# Shaping a nanobody interface for the anti-sigma F factor antagonist

The target is the bacterial anti-sigma F factor antagonist: MKVKISYKGTILIASLEGELDHHSAQYVRQKIDSELMKSSNRDMILDFSKVSFMDSSGIGVVIGRYKNIQKLSGKLIIINLNNQVRRIFEMSGLLKIIPVYDNLEDAIKNVKGNKNAAYK

The starting nanobody is: QVQLQESGGGLVQPGGSLRLSCAASGFPIEEFLMNWVRQAPGEGREWVSSINWVFDSTYYADSVKGRFTIARDNVKNTLYLLMDSLKSDDTAVYYCARSIGLKPRDMEYFDSWGQGTQVTVSS

Folding the sequences together gives this model.
């Protein structure tokens, strides 16, 4: 499991590659949380485009990061779910509270659009 | 590996109290909806209580509301069920379960179960 961190304005983008399971979940938690603590970012995009497999351990990773972002009054967004991973998120009910997009550009627009509306 | 291990069951008189514990390993309990479920002899499984960090709330079946309290210790990674004013109807095997869903009682989404601990309330 690899985690690549990038930034766009207030948004921390975590790109996940490989298998997200109970072996890798702790590394993913620690890597993302460490990078969030180092920055002033308060919004997050989780990119699943290169996640080949996920079990229920991935639900915990997402819930934990959602909690952290909510404490910062930010938005967490998921992008690029394949069909298998999407089914797991659907079963969990997380798609009812976390927005999902099929590309990074739409996710960034969602974050920026809401902030503009709130402060204008 | 995800594991759940219940303890604290036993024999108690009506009106008595017990505290059940569920030690979790392989995952942080604060990341999931955690549940207590019970099964009386010859009965199906009955949802008892849930605790969920996402909604910062606790949930109880009507049959135990006001008598049972669900709690967690995130440092010890342990779920508790504090049972007061016990009745004979509370006699059952009590299970700890993890849910990947966000709604209480939805046992379809309970993906990990402990072995159970026996609670017997004798008259």
């Amino acid at each position: 499991m690899k985690v690549k961190i990038s930034y766009k304005g207030t948004i921390l983008i975590a790109s996940l590659e490989g298998e997200l399971d109970h072996h890798s979940a702790q590394y993913v938690r620690q890597k993302i949380d460490s990078e969030l603590m180092k920055s002033s970012n308060r919004d997050m995009i989780l990119d699943f485009s290169k996640v080949s497999f996920m079990d229920s351990s991935g639900i915990g990773v997402v819930i934990g990061r959602y909690k952290n972002i909510q404490k910062l009054s930010g938005k967490l967004i998921i992008i690029n779910l394949n069909n298998q991973v999407r089914r797991i998120f659907e079963m969990s009910g997380l798609l009812k509270i976390i927005p999902v997009y099929d590309n990074l550009e739409d996710a960034i627009k969602n974050v920026k659009g809401n902030k503009n509306a709130a402060y204008k | 590996q995800v594991q759940l291990q219940e303890s604290g069951g036993g024999l108690v008189q009506p009106g008595g109290s017990l505290r059940l514990s569920c030690a979790a390993s392989g995952f942080p309990i604060e990341e999931f909806l955690m549940n207590w479920v019970r099964q009386a002899p010859g009965e199906g499984r009955e949802w008892v209580s849930s605790i969920n960090w996402v909604f910062d709330s606790t949930y109880y079946a009507d049959s135990v509301k006001g008598r049972f309290t669900i709690a967690r210790d995130n440092v010890k990674n342990t779920l508790y069920l504090l049972m007061d004013s016990l009745k004979s109807d509370d006699t059952a095997v009590y299970y700890c379960a993890r849910s990947i869903g966000l709604k209480p009682r939805d046992m379809e989404y309970f993906d990990s179960w402990g072995q159970g601990t026996q609670v017997t309330v004798s008259s």

The site is mostly helical. On the target, small residues (S56, G60, G64) and hydrophobic ones (I59, I63, M91, I97) are accompanied by the positively charged R29, R65 and K67.

Every structure and binding outcome here is computed, not measured. Numbering is sequential along each chain, with no antibody scheme. Target residues are labelled as such; all others belong to the nanobody, whose binding loops are CDR1, CDR2 and CDR3.

## CDR1 and CDR3

The starting design has no reliable predicted pose, so its residues have no assignable contacts. The first mutant, E31L+F32H+I100S+L102T, changes both CDR1 and CDR3. The predicted change in binding is a decrease. Its placement is also uncertain, so contacts cannot explain the result.

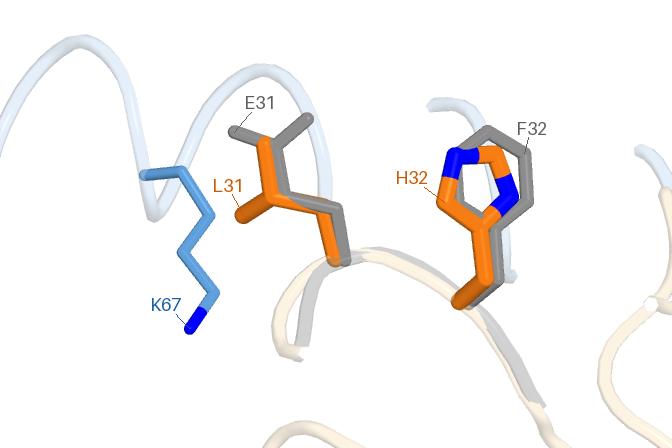
E31L+F32H is shown with target K67, the old binder overlaid on the new pose, with old side chains gray, new ones orange and target residues blue. Throughout, dashed lines are the polar contacts of just the one model drawn; some don't hold up in repeat predictions, and the text doesn't count them.

P28T+L102H puts a polar residue into each of the same loops. Under these substitutions, predicted affinity goes down, again without a dependable pose to interpret.

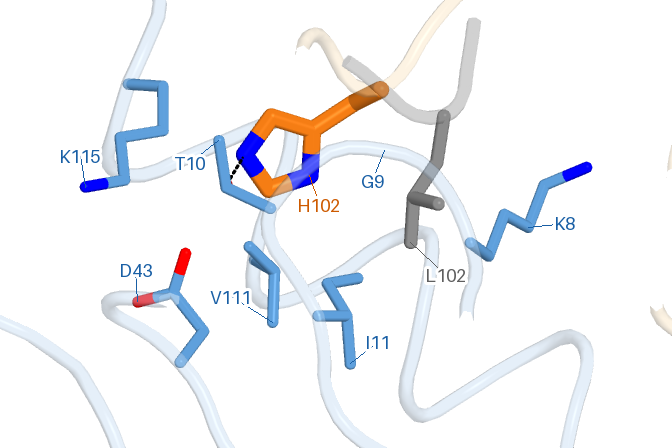
L102H is shown with target residues including K8, T10, I11 and D43, the old binder overlaid on the new pose.

E31F+R98Y exchanges two charged residues for aromatic ones. Its modelled effect, relative to the start, is to reduce binding. The pose remains unresolved, and the starting sequence is still the best design so far.

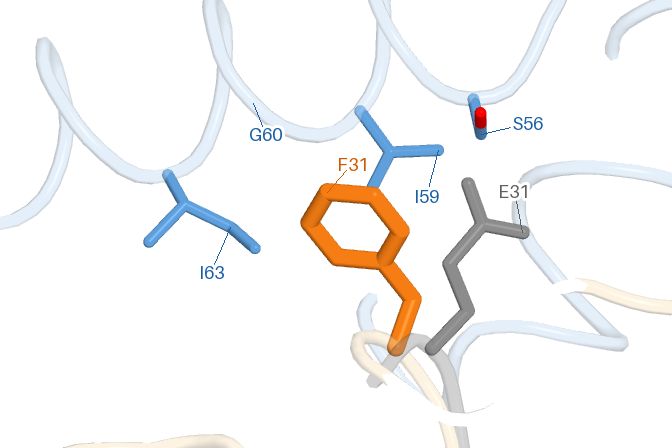
E31F is shown with target S56, I59, G60 and I63, the old binder overlaid on the new pose.

## CDR2 and the surface around target K67

W53G+D111E removes a bulky CDR2 side chain and lengthens a CDR3 acid, neither with a known partner. The predicted change in binding is a large increase, and both substitutions are carried forward. A credible pose appears, with a backbone hydrogen bond between G53 and target K67 and a hydrogen bond between E111 and target S56. Removing tryptophan may let CDR2 approach the helix, although this mutant does not separate the two changes.

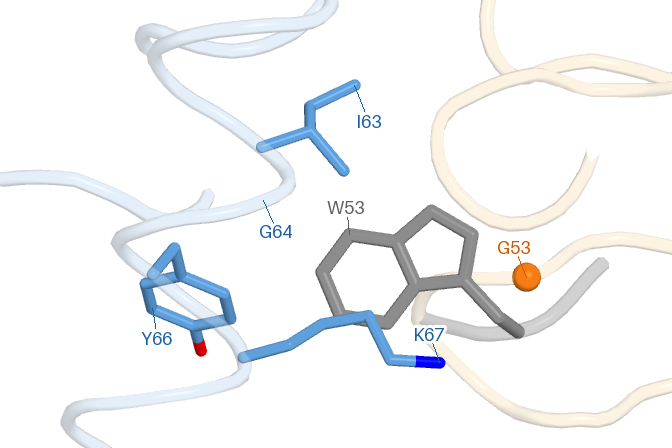
W53G is shown with target I63, G64, Y66 and K67.

E30D+F55P shortens an acid that grazes target K67 and replaces a ring resting on target I97. Predicted affinity goes up, making this the best design so far. D30 forms a salt bridge and a backbone hydrogen bond with target K67, against which V54 now packs. These gains plausibly outweigh the losses: P55 has no lasting contact, and Y109 loosens from target M91.

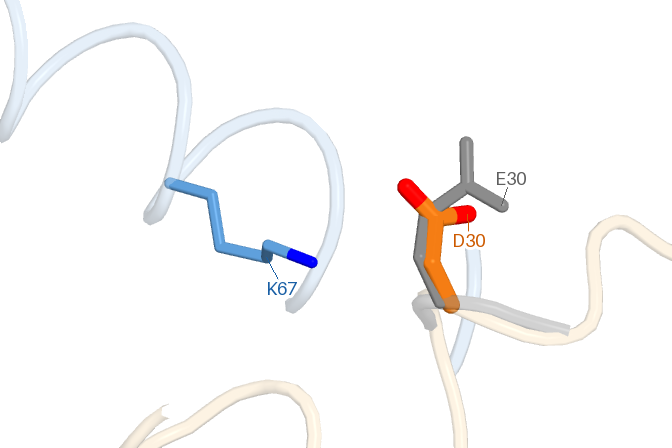
E30D is shown with target K67.

P28I+D30K+E31K+V54I alters P28, which lies against target R29; D30, the partner of target K67; E31, which forms salt bridges with target R29 and R65; and V54, which contacts target I63, Y66 and K67. The mutant greatly reduces modelled binding relative to the best design so far. No reliable pose survives. Placing lysines opposite positive target residues is a likely cause, though the other substitutions may contribute.

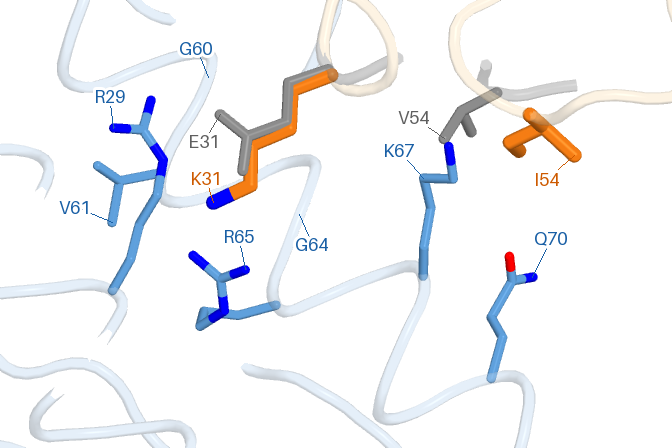
E31K+V54I is overlaid on the earlier pose, with target residues including R29, R65 and K67.

D30E+E111Y lengthens the acid paired with target K67 and replaces the one hydrogen-bonded to target S56. The result is a large predicted decrease in binding. The nanobody's placement becomes uncertain, perhaps because two polar anchors are disturbed at once.

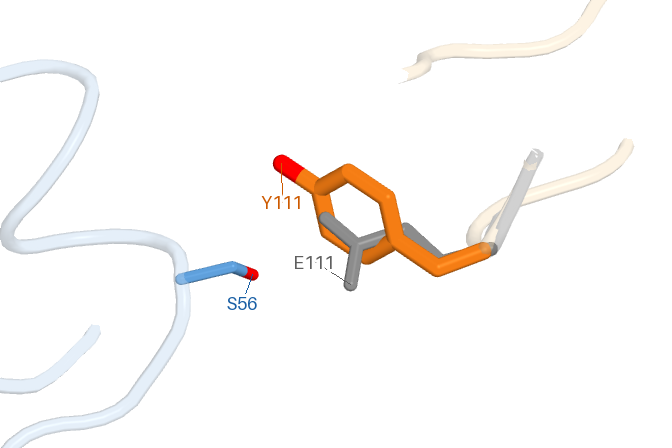
E111Y is overlaid on the earlier pose, with target S56.

G53Y+V54A enlarges a glycine that only brushes target K67 and trims the valine seated against target I63, Y66 and K67. Predicted affinity goes down sharply. Y53 packs against target I63 and K67, with a backbone hydrogen bond to the latter, and CDR3 gains some packing, but A54 loses steady contact. The new contacts may be a poor exchange for valine's fit, or tyrosine may strain the loop.

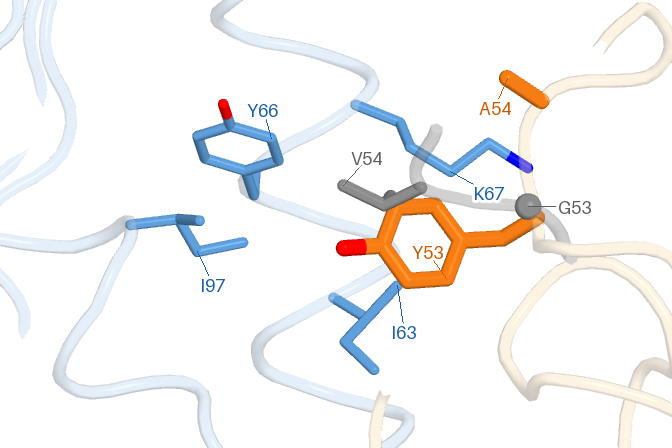
G53Y+V54A is shown with target I63, Y66, K67 and I97.

## The loops facing target R29, S56 and S92

D30E+K103V+R105G+E111D changes the partners of target K67 and S56, along with K103, near the like-charged target K96, and R105, which has no stable contact. Its computed effect is to weaken binding greatly. D111 still hydrogen-bonds to target S56, but E30 keeps only the backbone hydrogen bond to target K67, and E31 stops packing against target R29. The missing salt bridge suggests that the length of the acid at position 30 matters.

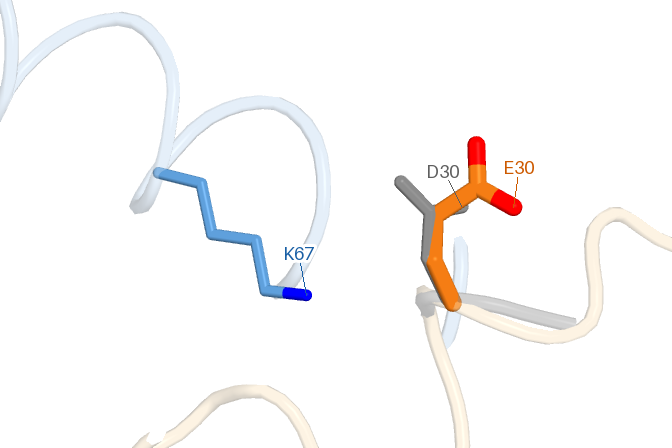
D30E is shown with target K67.

P28D+E31I+F32T+G53E replaces CDR1 residues that together cover target R29, G60, G64 and R65, plus the glycine beside target K67. Predicted binding shows a large decrease, and the pose becomes indeterminate. Target glycines leave the helix surface open to close packing, so losing the fit of E31 and F32, along with E31's charge, is probably costly.

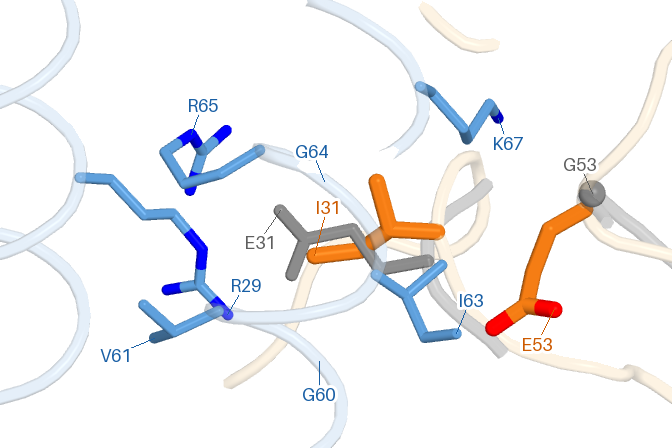
E31I+G53E is overlaid on the earlier pose, with target residues including R29, G64, R65 and K67.

F32N+I100H+L102F+K103D changes the residues lying against target G60 and S56, the leucine whose backbone bonds to that of target S92, and the lysine near target K96. Expected affinity falls steeply, with no trustworthy pose. Making F32 and I100 more polar may cost more than any relief of charge repulsion returns.

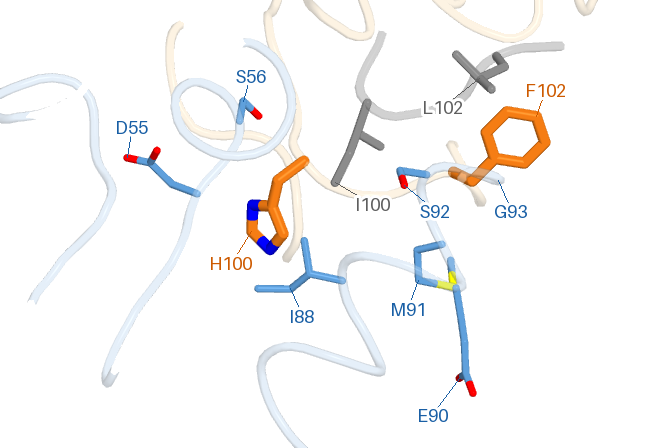
I100H+L102F is shown with target residues including S56, M91, S92 and G93.

E31D+I100L shortens the acid bridging target R29 and R65 and moves the branch point of the side chain against target S56. Relative to the best design so far, it greatly reduces predicted binding and leaves the pose unsettled. Aspartate may be too short to reach both arginines, though I100L could share responsibility. Chemically conservative substitutions can still change shape enough to matter.

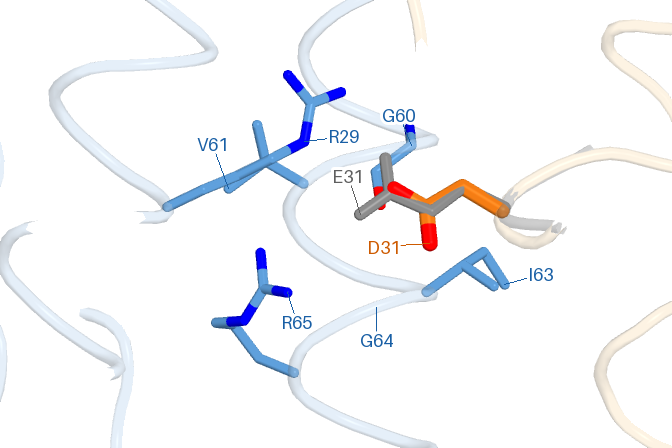
E31D is overlaid on the earlier pose, with target residues including R29, G60, G64 and R65.

## The target M91 patch and its surroundings

Y109L+E111D replaces a tyrosine that skims target M91 and shortens the acid bonded to target S56. The predicted change in binding is an increase, and both substitutions are kept. L109 packs against target M91, while D111 preserves the hydrogen bond. I100 shifts from target S56 to target I59, which F32 also reaches, and L102 meets target I97. Leucine may let these hydrophobic surfaces settle together. Since position 111 is back to its starting residue, D111E is evidently unnecessary for this pose.

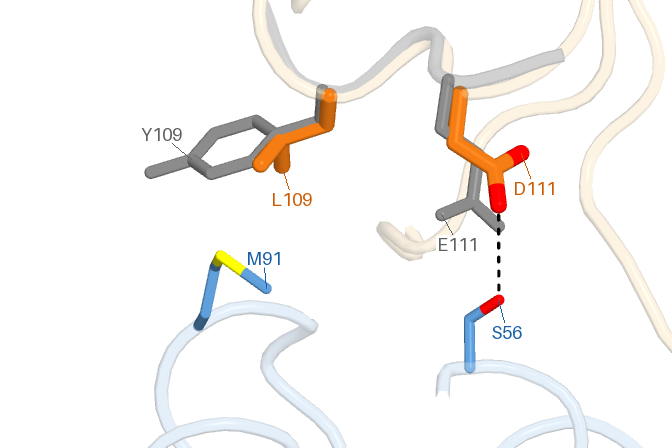
Y109L+E111D is shown with target M91 and S56.

P28T+G53V replaces the proline against target R29 and the glycine beside target K67. Modelled affinity goes down. T28 makes only glancing contact with target R29, as does V53 with target I63 and K67. The mutant seems to surrender proline's packing and glycine's backbone freedom for little return.

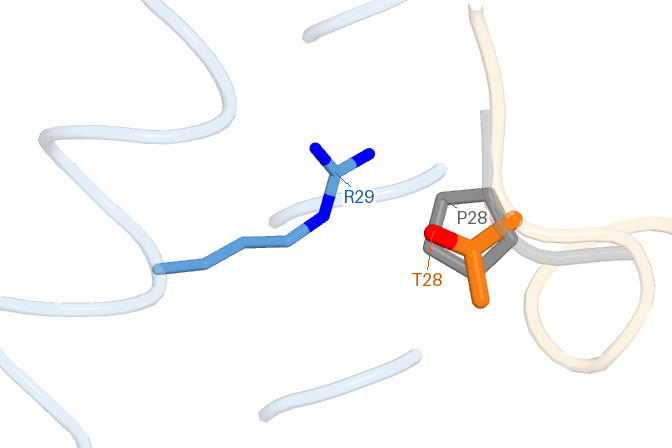
P28T is shown with target R29.

G101T+K103E+R105G+D106A changes a glycine lightly touching target S92, the lysine near target K96, and two residues without persistent contacts. It improves predicted binding and becomes the best design so far. T101 brushes target M91 and S92, and the other new residues make no steady contact, but L102 gains packing against target I63 and G93. Less repulsion and a better-seated loop are plausible reasons, though no single substitution can be credited.

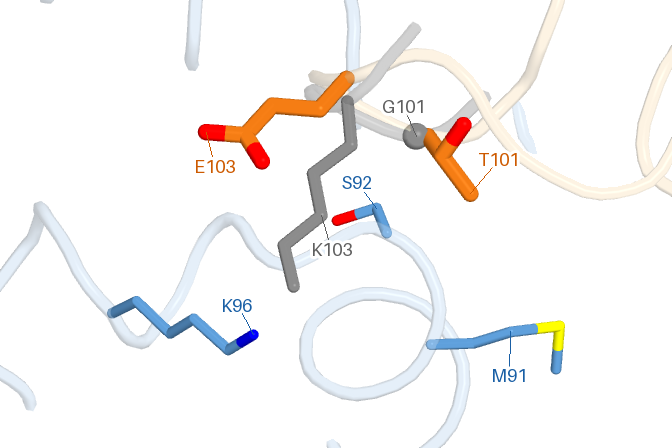
G101T+K103E is shown with target M91, S92 and K96.

F27Y+D30E+F32G+L109K alters a ring grazing target R29, the acid paired with target K67, the ring covering target I59 and G60, and the leucine on target M91. A large decrease in binding is predicted. All the new residues touch the target only lightly, and I100 and L102 lose hydrophobic packing. Salt bridges appear from D56 to target K67 and from E103 to target K96, but apparently cannot compensate.

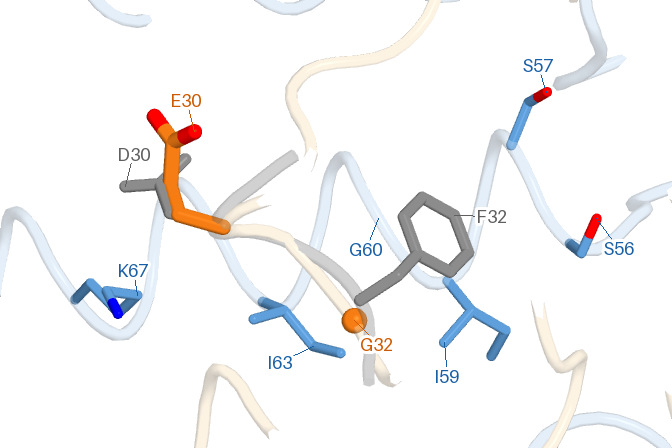
D30E+F32G is shown with target residues including I59, G60, I63 and K67.

G26A+L109I adds a methyl group to a residue just touching target H22 and rebranches the side chain on target M91. Predicted affinity goes down. A26 grazes target R29, and I109 has no steady contact. F32 and I100 lose their packing with target I59, while L102 trades target G93 for target L94. Branching nearer the backbone may fit this patch poorly, although G26A could also contribute.

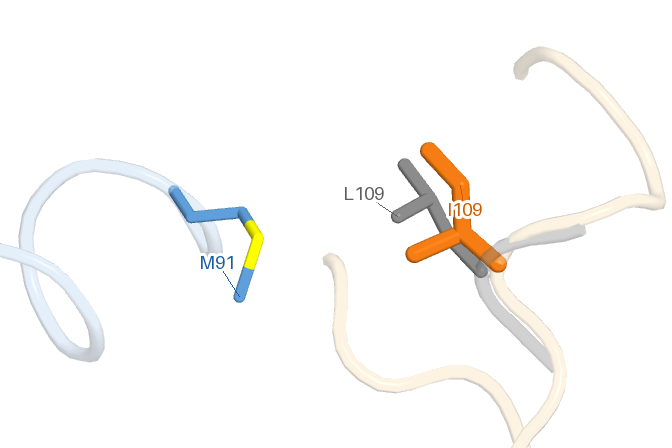
L109I is shown with target M91.

D30N+L102G neutralizes the partner of target K67 and removes the side chain lying against target I63, G93 and I97, at a position backbone-bonded to target S92. Its effect is to reduce modelled binding greatly, leaving no dependable pose. Losing a salt bridge and a hydrophobic anchor together is the likely reason.

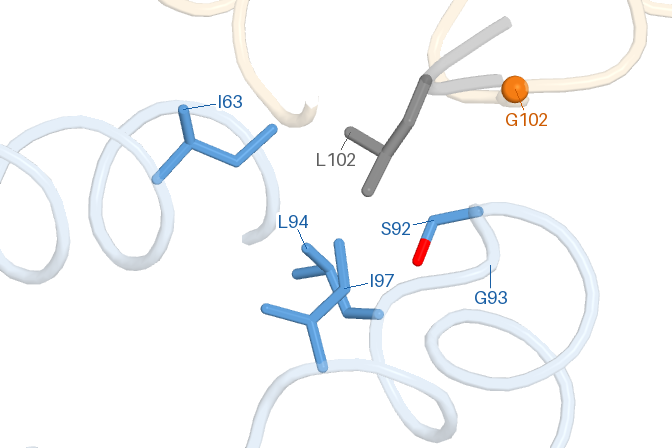
L102G is shown with target I63, S92, G93, L94 and I97.

## The whole interface

The best design overall carries E30D+W53G+F55P+G101T+K103E+R105G+D106A+Y109L: QVQLQESGGGLVQPGGSLRLSCAASGFPIDEFLMNWVRQAPGEGREWVSSINGVPDSTYYADSVKGRFTIARDNVKNTLYLLMDSLKSDDTAVYYCARSITLEPGAMELFDSWGQGTQVTVSS

It is predicted to bind far better than the start, with a confidently modelled interface.

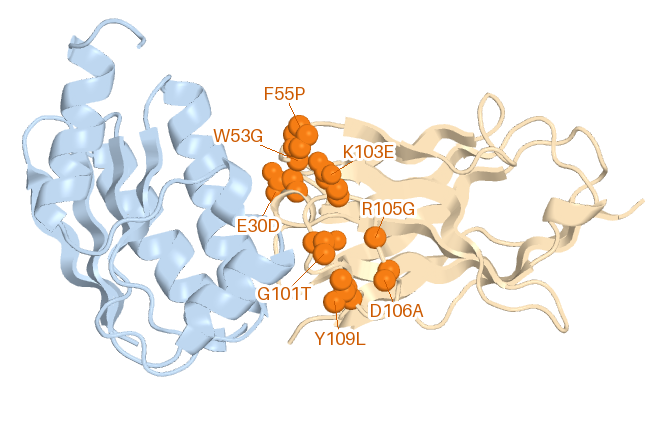
The final complex shows the target in pale blue and the nanobody in pale orange, with side chains that differ from the start as orange spheres.

The predictions favor acids of particular lengths opposite the target's positive charges: aspartate at 30 for target K67, and glutamate at 31 for target R29 and R65. Target S56 takes hydrogen bonds from R98 and from position 111, where either acid can make the contact.

They also favor closely fitting nonpolar residues: P28 against target R29, F32 over target I59 and G60, and V54 against target I63, Y66 and K67. In CDR3, I100 covers target I59 and M91, L109 joins it on target M91, and L102 lies against target I63, G93 and I97 while its backbone bonds to target S92. Glycine is preferred at 53.

The changes to avoid are positive charges at 30 and 31, altered acid lengths there, bulk at 53, and smaller or more polar replacements for the packing residues. Removing positive charge near target K96 may help, but does not rescue mutants that disturb these anchors. Because every mutant combines substitutions, each preference remains an inference from predicted binding.